# Design review: an antibody Fv against Gp12

The starting design was an antibody Fv directed at Gp12 from Pseudomonadota. Its heavy chain (HC) sat against a helical face of the target and the neighbouring loops, while its light chain (LC) lay mainly along the target's strands.

Target sequence: MMKYRYTGPSSGVTLADGTEVLLWPDRVVELPEAHDYVKTLVALKHLHAEPEVVGVSTSRRKNTSDGKTEVSSGS

Starting design: VH: EVQLVQSGAEVKKPGSSVKVSCKASGGTFSTLTISWVRQAPGQGLEWMGAIIPILDKINYAQKFQGRVTITADESTSTAYMELSSLRSEDTAVYYCARKEFPRTYFEYWGQGTLVTVSS VL: NFMLTQPHSVSESPGKTVTISCTRSSGDIIFGGVQWYQQRPGSAPTTVIYENNKRASGVPDRFSGSIDSSSNSASLTISGLKTEDEADYYCQSIDLANRMAVFGGGTKLTVL

A model of the two together, with the target as the first chain:
């Protein structure tokens, strides 16, 4: 998982585990670097890598007390 | 100006196939998503499927899986929808609609193509 | 996957306000976004509201969209009703897991 700032139009993405992530302009989101949709958004310059935040839990389904925002995408 | 221009109306017999074209002008075809949506007389809008060139994906609604084929020709900026094994309940206006990846809404619609299936 | 449910018809007098609801059957309505389309007889649909609450170009500010997370629904509100607003209205969202567009059943608005 990597932190990105999203700068594209409002959208979303569903991750492999079924987690839905909201993609809103100027929001910071955590996304897997290897995901094909994420790579496409990076290539379109809609995602920009941000410095990592230390101590983020990897339990996506439980959401830690860190208060992540999740965004989903579609066709 | 951005436009979606569809092929003309068709009258078909049950059991046959129809292929409707949708030519997109304006914009960059590789970043467009072209969806096909039909509307039977007096009924609502029903999404059939879409082609998403930038993801190299074609998605079909479950109801149409096995009967619909969506293709595109990037050199002519044209999408196609072919519906096979036609029945009378396939009588409808067929629309193409486009959105710019990764947007969630259809910005432009084609004029519609009436397909009539009758014995 | 999920369904979007709309009332079959609504009616109201000119100058008044109407609200058309769109309820998502499963999963949170915030995911996928909500769009509203207007369709007059014999015409293709046109966008009125996109991304929950944004007006399409040329759409008067008496049209507005909103989301209510507690009822898992979206609403199209039309104030100052005019006879030209008489049309069918469809909500639409995205099933992100299946990458499919989902339309509501449509609402016929009658302006009496």
């Amino acid at each position: 998982m990597m932190k990105y700032r999203y700068t594209g139009p409002s959208s979303g993405v569903t991750l492999a585990d079924g987690t839905e992530v909201l993609l809103w302009p100027d929001r910071v989101v955590e996304l897997p670097e290897a995901h094909d949709y994420v790579k496409t958004l990076v290539a379109l310059k809609h995602l920009h890598a941000e410095p990592e935040v230390v101590g983020v839990s990897t339990s996506r389904r439980k959401n830690t007390s860190d208060g992540k925002t999740e965004v989903s995408s579609g066709s | 100006e951005v436009q979606l221009v569809q092929s003309g109306a068709e009258v078909k017999k049950p059991g046959s196939s129809v292929k409707v074209s949708c030519k997109a002008s304006g914009g960059t075809f590789s970043t467009l998503t072209i969806s096909w949506v039909r509307q039977a007389p007096g009924q609502g809008l029903e999404w059939m499927g879409a082609i998403i060139p930038i993801l190299d994906k074609i998605n079909y609604a479950q109801k149409f899986q096995g009967r619909v084929t969506i293709t595109a020709d990037e050199s002519t900026s044209t999408a196609y929808m072919e519906l096979s094994s036609l029945r009378s309940e396939d009588t409808a206006v067929y629309y193409c609609a486009r959105k710019e990846f990764p947007r969630t809404y259809f910005e432009y619609w084609g004029q519609g193509t009436l397909v009539t299936v009758s014995s | 996957n999920f369904m979007l449910t709309q009332p079959h018809s609504v009616s109201e007098s000119p100058g008044k306000t109407v609200t058309i609801s769109c309820t998502r059957s499963s999963g949170d309505i915030i995911f996928g976004g909500v769009q509203w389309y207007q369709q007059r007889p014999g015409s293709a649909p046109t966008t009125v509201i996109y991304e929950n609450n944004k007006r399409a170009s040329g759409v008067p500010d008496r049209f507005s969209g909103s989301i209510d997370s507690s009822s898992n629904s979206a609403s199209l509100t039309i104030s100052g009703l005019k006879t030209e607003d008489e049309a069918d209205y469809y909500c639409q969202s995205i099933d992100l897991a299946n990458r499919m567009a989902v339309f509501g059943g449509g609402t016929k608005l009658t302006v009496l």

All structures and binding outcomes here are computational estimates, and none has been measured. Numbering is sequential along each chain and follows no antibody scheme.

HC I54 and L55 in CDR-H2, together with HC F101 in CDR-H3, covered the helical patch of target Y37, T40, L41 and L44. HC P102 nestled among target P9, S11, L41 and H46, with HC R103 also against P9. LC I30 and F31 met the surface around target L22, LC E51 touched target S10, and LC L96 and A97 lay along the strand carrying target G12 and T14.

## 1. LC I to E at position 30

After mutation of I to E at LC position 30, the predicted affinity was lower than that of the starting design. This CDR-L1 isoleucine had rested against target L22 and W24, and with glutamate no reliable pose emerged. A charged group was probably a poor partner for those nonpolar side chains. The starting design remained the running best.

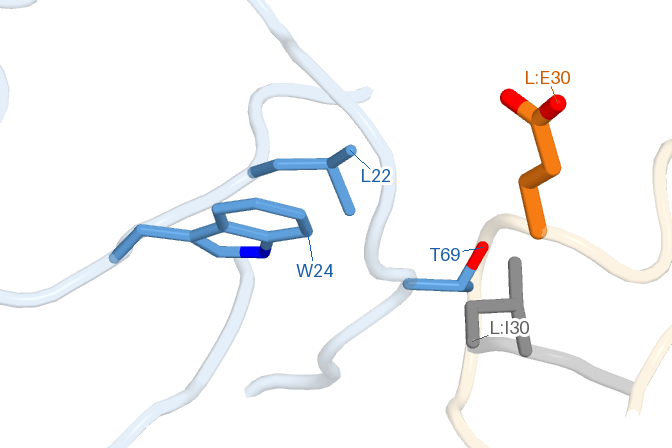
LC I to E at position 30, with the old side chain in gray, the new one in orange, and target L22, W24 and T69 in blue. These views use one predicted model apiece and draw its polar contacts as dashes; a bond that most other predictions lack is treated as absent in the text.

## 2. LC A to S at position 101

Given A to S at LC position 101, the binder was expected to bind worse. The CDR-L3 alanine had only grazed target S75, yet the mutant could not be placed with confidence. So faint a contact did not explain the loss. Alanine was kept.

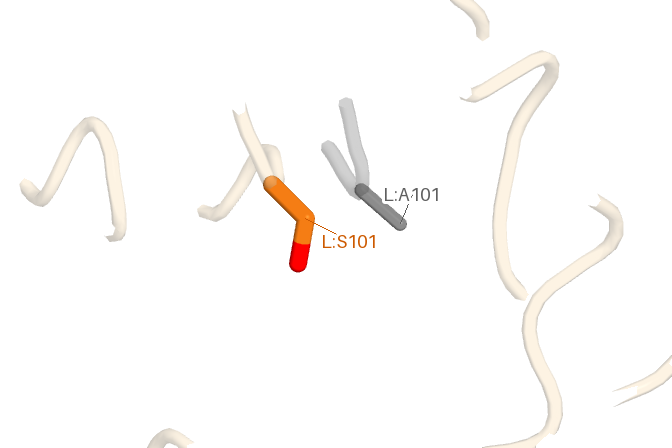
LC A to S at position 101, with no target residue near enough to be drawn.

## 3. LC R to Y at position 99

Under the mutation of R to Y at LC position 99, the computed affinity moved upward. The CDR-L3 arginine had merely brushed target Y37 and S75, whereas tyrosine settled against Y37, and the pose shifted. An aromatic ring plausibly offered the target's tyrosine a broader, less mobile surface than arginine had. This mutant became the running best.

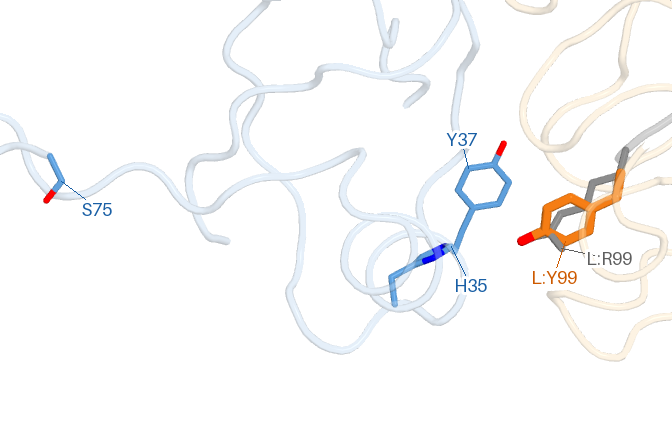
LC R to Y at position 99, with target H35, Y37 and S75.

## 4. LC N to S at position 53

Following N to S at LC position 53, predicted binding was essentially unaltered. Neither residue at this CDR-L2 site held a lasting contact with the target, so exchanging small polar side chains apparently mattered little. The mutation was not carried forward.

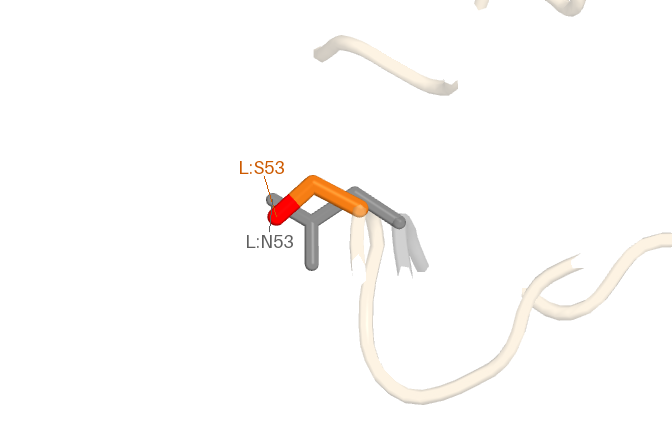
LC N to S at position 53, with no target residue within drawing range.

## 5. HC T to L at position 104

After T to L at HC position 104, the modelled affinity was higher. Threonine in this CDR-H3 position had skimmed target S10 and S11, while leucine made firm contact with S11. The longer side chain probably filled space that threonine could not reach, since even a polar residue such as serine offers carbon and backbone surface for packing. The leucine joined LC Y99 in the running best.

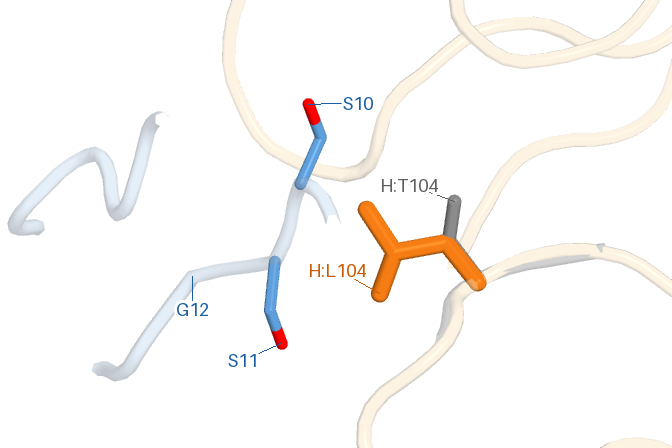
HC T to L at position 104, with target S10, S11 and G12 and the old binder laid onto the new pose.

## 6. HC I to N at position 54

With I to N at HC position 54, the binder was predicted to bind far worse. The isoleucine had lain against T40 and L44 on the target's helix, and the mutant had no dependable pose. Asparagine is similar in size, which suggested that the trouble lay in putting a polar amide against a largely nonpolar surface. Isoleucine stayed.

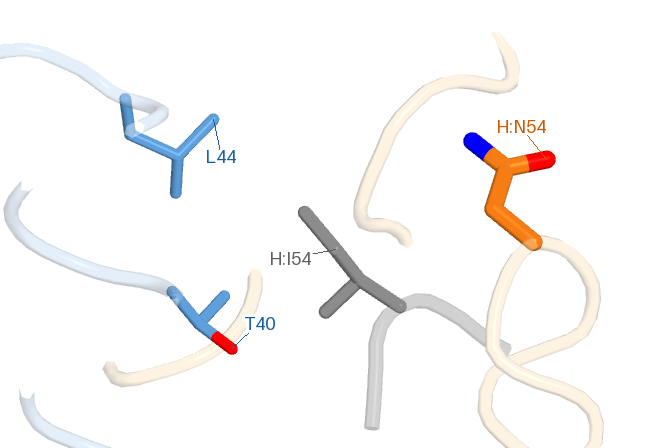
HC I to N at position 54, laid onto the earlier design's pose beside target T40 and L44.

## 7. HC P to L at position 53

Under P to L at HC position 53, the predicted affinity hardly moved. Although this CDR-H2 site adjoined the sensitive HC I54, neither proline nor leucine engaged the target consistently. The loop seemed to tolerate the exchange, and the running best was left as it was.

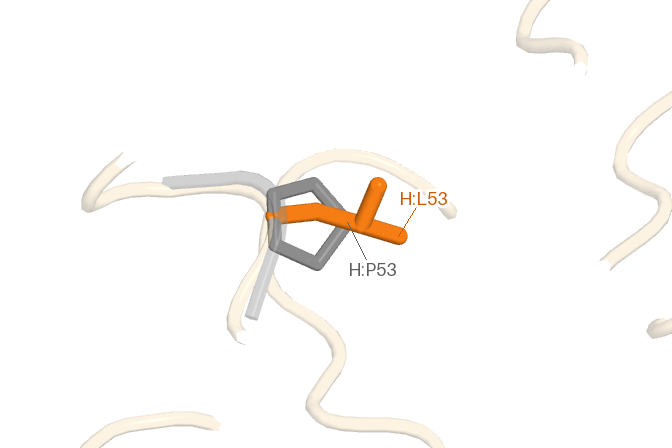
HC P to L at position 53, with no target residue close enough to show.

## 8. LC L to F at position 96

Following L to F at LC position 96, computed binding was about the same. The CDR-L3 leucine had contacted target G12, and phenylalanine spread across S11, G12 and V13. The pose shifted, HC L104 gained contact with target S10, and LC E51 formed a hydrogen bond to that serine. The added contacts brought no clear benefit, for reasons they did not reveal, and leucine was retained.

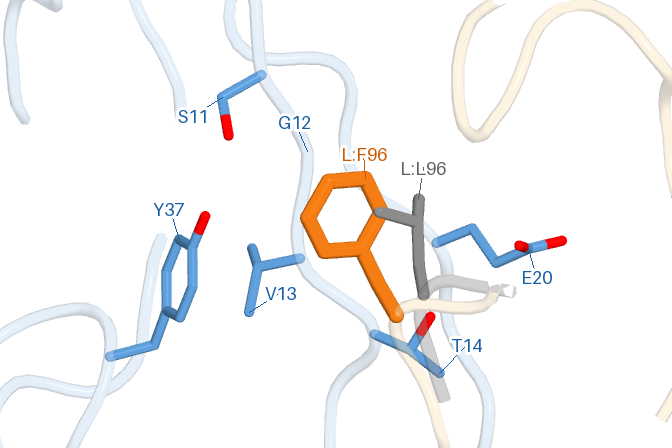
LC L to F at position 96, with target S11, G12, V13, T14, E20 and Y37.

## 9. LC positions 28, 31, 52 and 94

This mutant combined four LC mutations: D to N at position 28, F to Y at position 31, N to F at position 52 and I to E at position 94. After these, the predicted affinity was higher.

In CDR-L1, LC N28 lost the glancing contact that aspartate had made with target R61. LC Y31 lay against target E20 and L22 as phenylalanine had, keeping the ring and adding a hydroxyl that might suit this partly polar surface. LC positions 52 in CDR-L2 and 94 in CDR-L3 had no stable target contact before or after. The contacts did not account for the gain, and no single mutation could be credited. All four entered the running best.

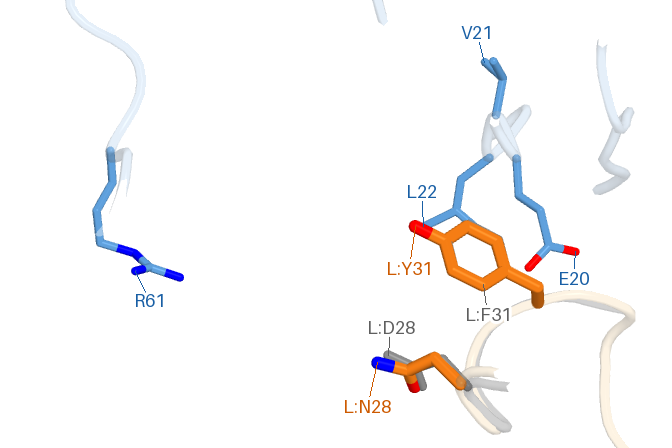
LC F to Y at position 31 and D to N at position 28, with target E20, V21, L22 and R61.

## 10. HC positions 58 and 104, LC positions 32 and 96

The HC received I to T at position 58 and L to T at position 104, and the LC received G to L at position 32 and L to F at position 96. Given these mutations, the binder was expected to bind worse.

HC position 58 and LC position 32 made no persistent target contact in either form. HC T104 returned to a light touch on target S10 and S11, while LC F96 added target S11 to the leucine's contacts with G12 and V13. Elsewhere, LC R24 gained a salt bridge to target E20, but LC A97 lost its backbone hydrogen bond to target T14. That loss and the removal of HC L104 were plausible causes, though this mutant could not separate them. None of the mutations was kept.

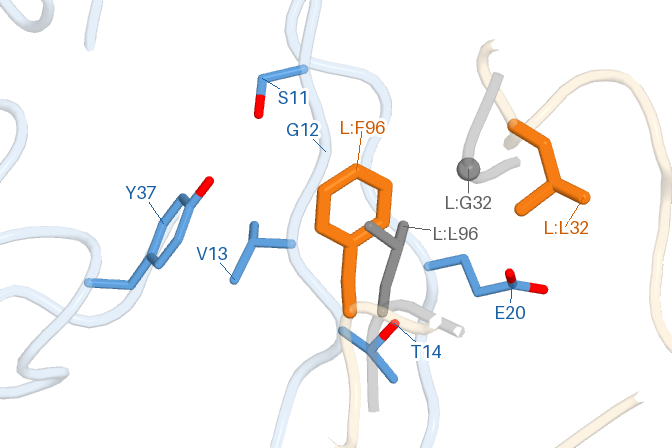
LC L to F at position 96 and G to L at position 32, with target S11, G12, V13, T14, E20 and Y37.

## 11. HC P to M at position 102

Under P to M at HC position 102, the modelled affinity fell sharply. This CDR-H3 proline had fitted among target P9, S11, L41 and H46 and made a backbone hydrogen bond to S11. Methionine yielded no trustworthy pose. Nonpolar character alone seemed insufficient, perhaps because proline's compact ring both fitted the site and held the backbone in position for that bond. The running best kept its proline.

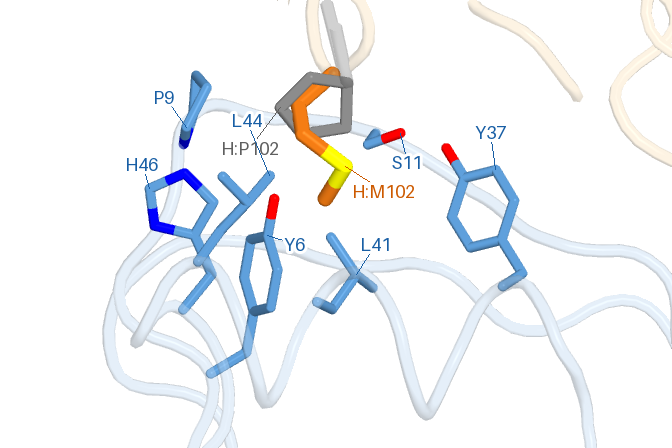
HC P to M at position 102, laid onto the earlier design's pose among target Y6, P9, S11, Y37, L41, L44 and H46.

## 12. HC L to I at position 55

Following L to I at HC position 55, predicted binding was reduced. The CDR-H2 leucine had reached target Y37 and T40, but isoleucine retained only T40. These side chains are isomers, and branching closer to the backbone probably drew the nonpolar surface away from the tyrosine ring. The mutation was dropped.

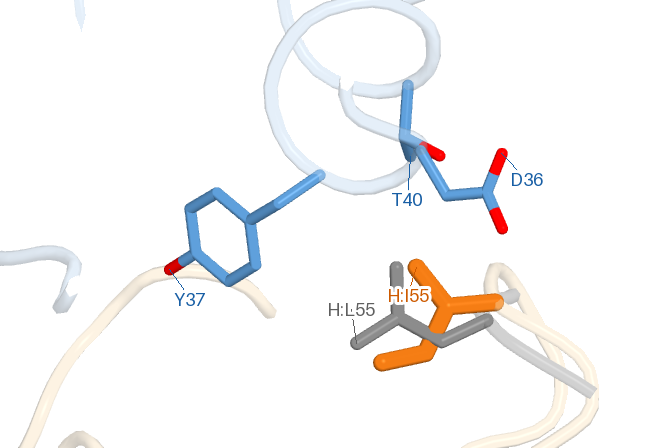
HC L to I at position 55, with target D36, Y37 and T40.

## 13. HC I to Y at position 54

After I to Y at HC position 54, the computed affinity was much lower. Where isoleucine had fitted against target T40 and L44, tyrosine left the binder's placement uncertain. Its ring may have been too bulky, or its hydroxyl poorly accommodated. Together with the asparagine mutant, this suggested a need for a nonpolar side chain of moderate size. The running best was unchanged.

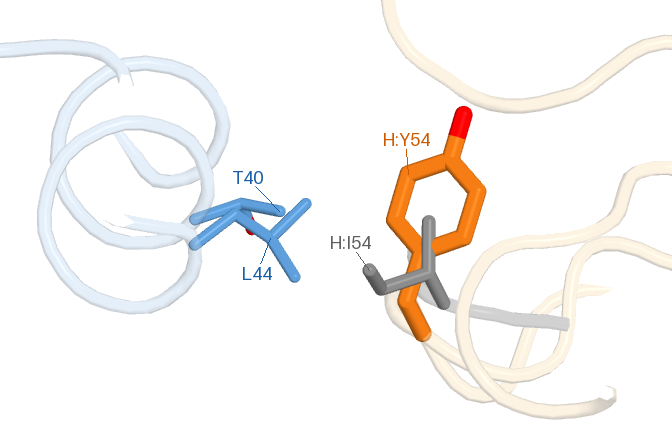
HC I to Y at position 54, with target T40 and L44.

## 14. HC P to E at position 102

Given P to E at HC position 102, the binder was predicted to bind far worse. No convincing pose replaced the proline's fit against target P9, S11, L41 and H46 or its backbone bond to S11. Charge near target L41 may have been costly, but uncharged methionine had also fared badly, so the loss of proline's shape and rigidity was the likelier common cause. Proline again stayed.

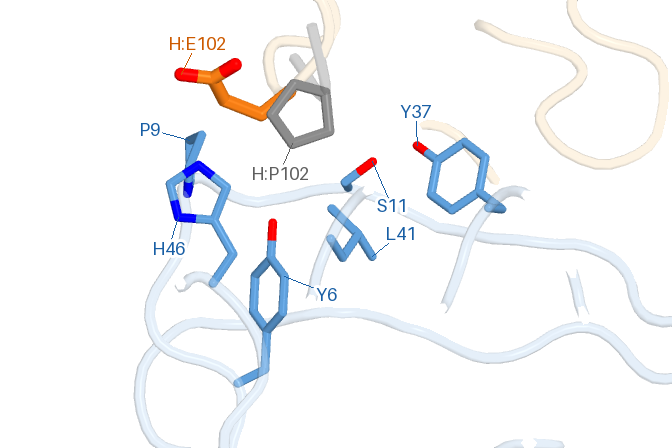
HC P to E at position 102, laid onto the earlier design's pose among target Y6, P9, S11, Y37, L41 and H46.

## 15. HC position 104, LC positions 30, 31 and 99

This mutant joined HC L to T at position 104 with three LC mutations: I to L at position 30, Y to F at position 31 and Y to L at position 99. Under this combination, the predicted affinity dropped steeply.

The pose shifted, HC T104 only brushed target S10 and S11, and LC L30 kept just a trace of the isoleucine's contact with target L22. LC F31 still met target E20 and L22 and added V21, while LC L99 remained against target Y37. Looser packing at HC position 104 and LC position 30 may have contributed, but no mutation's share could be isolated. The set was discarded.

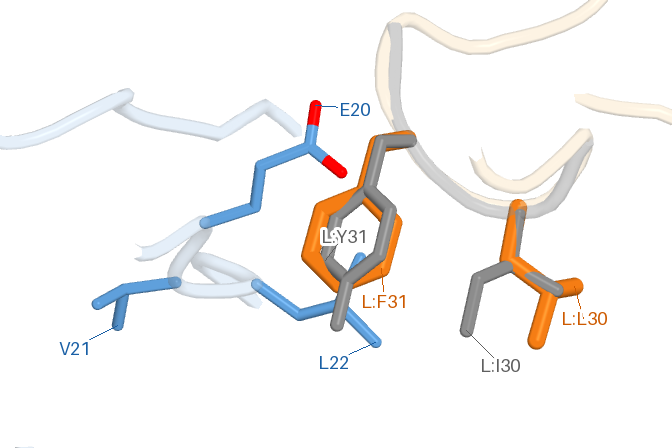
LC Y to F at position 31 and I to L at position 30, with target E20, V21 and L22 and the old binder laid onto the new pose.

## 16. HC F to S at position 101

Following F to S at HC position 101, modelled binding was greatly reduced. The CDR-H3 phenylalanine had spanned target Y37, T40, L41 and L44, and the serine mutant could not be positioned reliably. A small polar side chain presumably left much of this helical patch uncovered. Phenylalanine was retained.

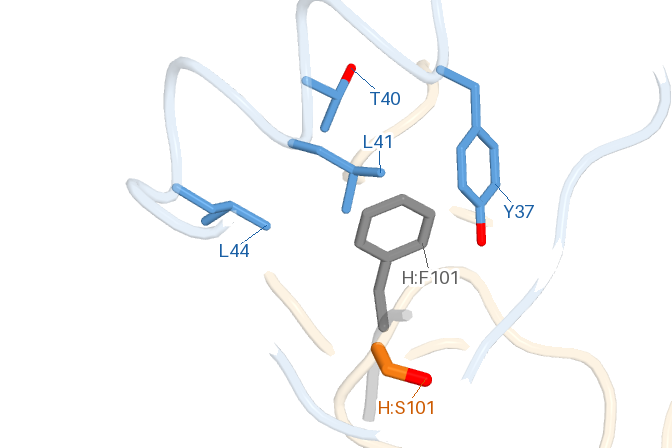
HC F to S at position 101, laid onto the earlier design's pose beside target Y37, T40, L41 and L44.

## The final design

The best design overall was mutant 9, which had a confidently modelled interface and was predicted to bind far better than the start. It carried HC L104 and LC N28, Y31, F52, E94 and Y99. The original HC contacts with the target's helix persisted, now joined by LC Y99 against target Y37 and HC L104 against target S11.

Final design: VH: EVQLVQSGAEVKKPGSSVKVSCKASGGTFSTLTISWVRQAPGQGLEWMGAIIPILDKINYAQKFQGRVTITADESTSTAYMELSSLRSEDTAVYYCARKEFPRLYFEYWGQGTLVTVSS VL: NFMLTQPHSVSESPGKTVTISCTRSSGNIIYGGVQWYQQRPGSAPTTVIYEFNKRASGVPDRFSGSIDSSSNSASLTISGLKTEDEADYYCQSEDLANYMAVFGGGTKLTVL

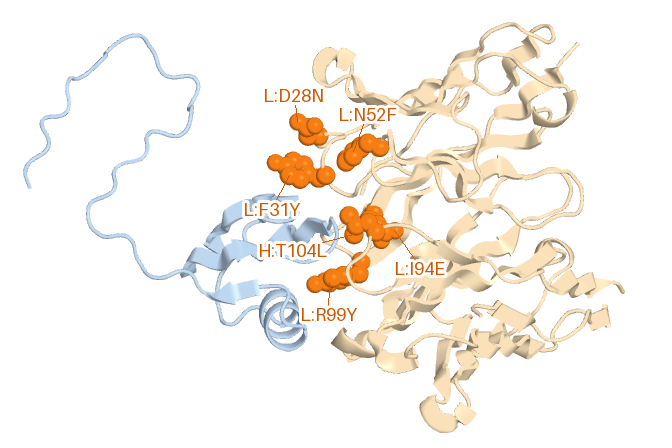
The whole final complex, with the target in pale blue, the binder in pale orange and the side chains that differ from the start as orange spheres.

## What Gp12 wanted from a binder

The predictions favored closely fitted nonpolar cover for target Y37, T40, L41 and L44, supplied by the aromatic ring of HC F101 and the aliphatic HC I54 and L55. Beside these, they favored proline at HC position 102, with its backbone hydrogen bond to target S11. The gains traceable to single mutations came where a marginal contact became a firm one, with leucine at HC position 104 and tyrosine at LC position 99.

Along the strands, the favored design kept LC I30 against target L22, an aromatic ring at LC position 31 over target E20 and L22, and the backbone bond from LC A97 to target T14. The mutations at LC positions 28, 31, 52 and 94 were supported only as a group.

The predictions argued against polar or bulky replacements for HC I54, altered branching at HC L55, a small polar residue in place of HC F101, and giving up HC P102. They also disfavored glutamate at LC position 30 and serine at LC position 101. Extra contact alone, as with LC F96, was not enough, and preserving the close fit at the target's helix and around its S11 appeared to matter most.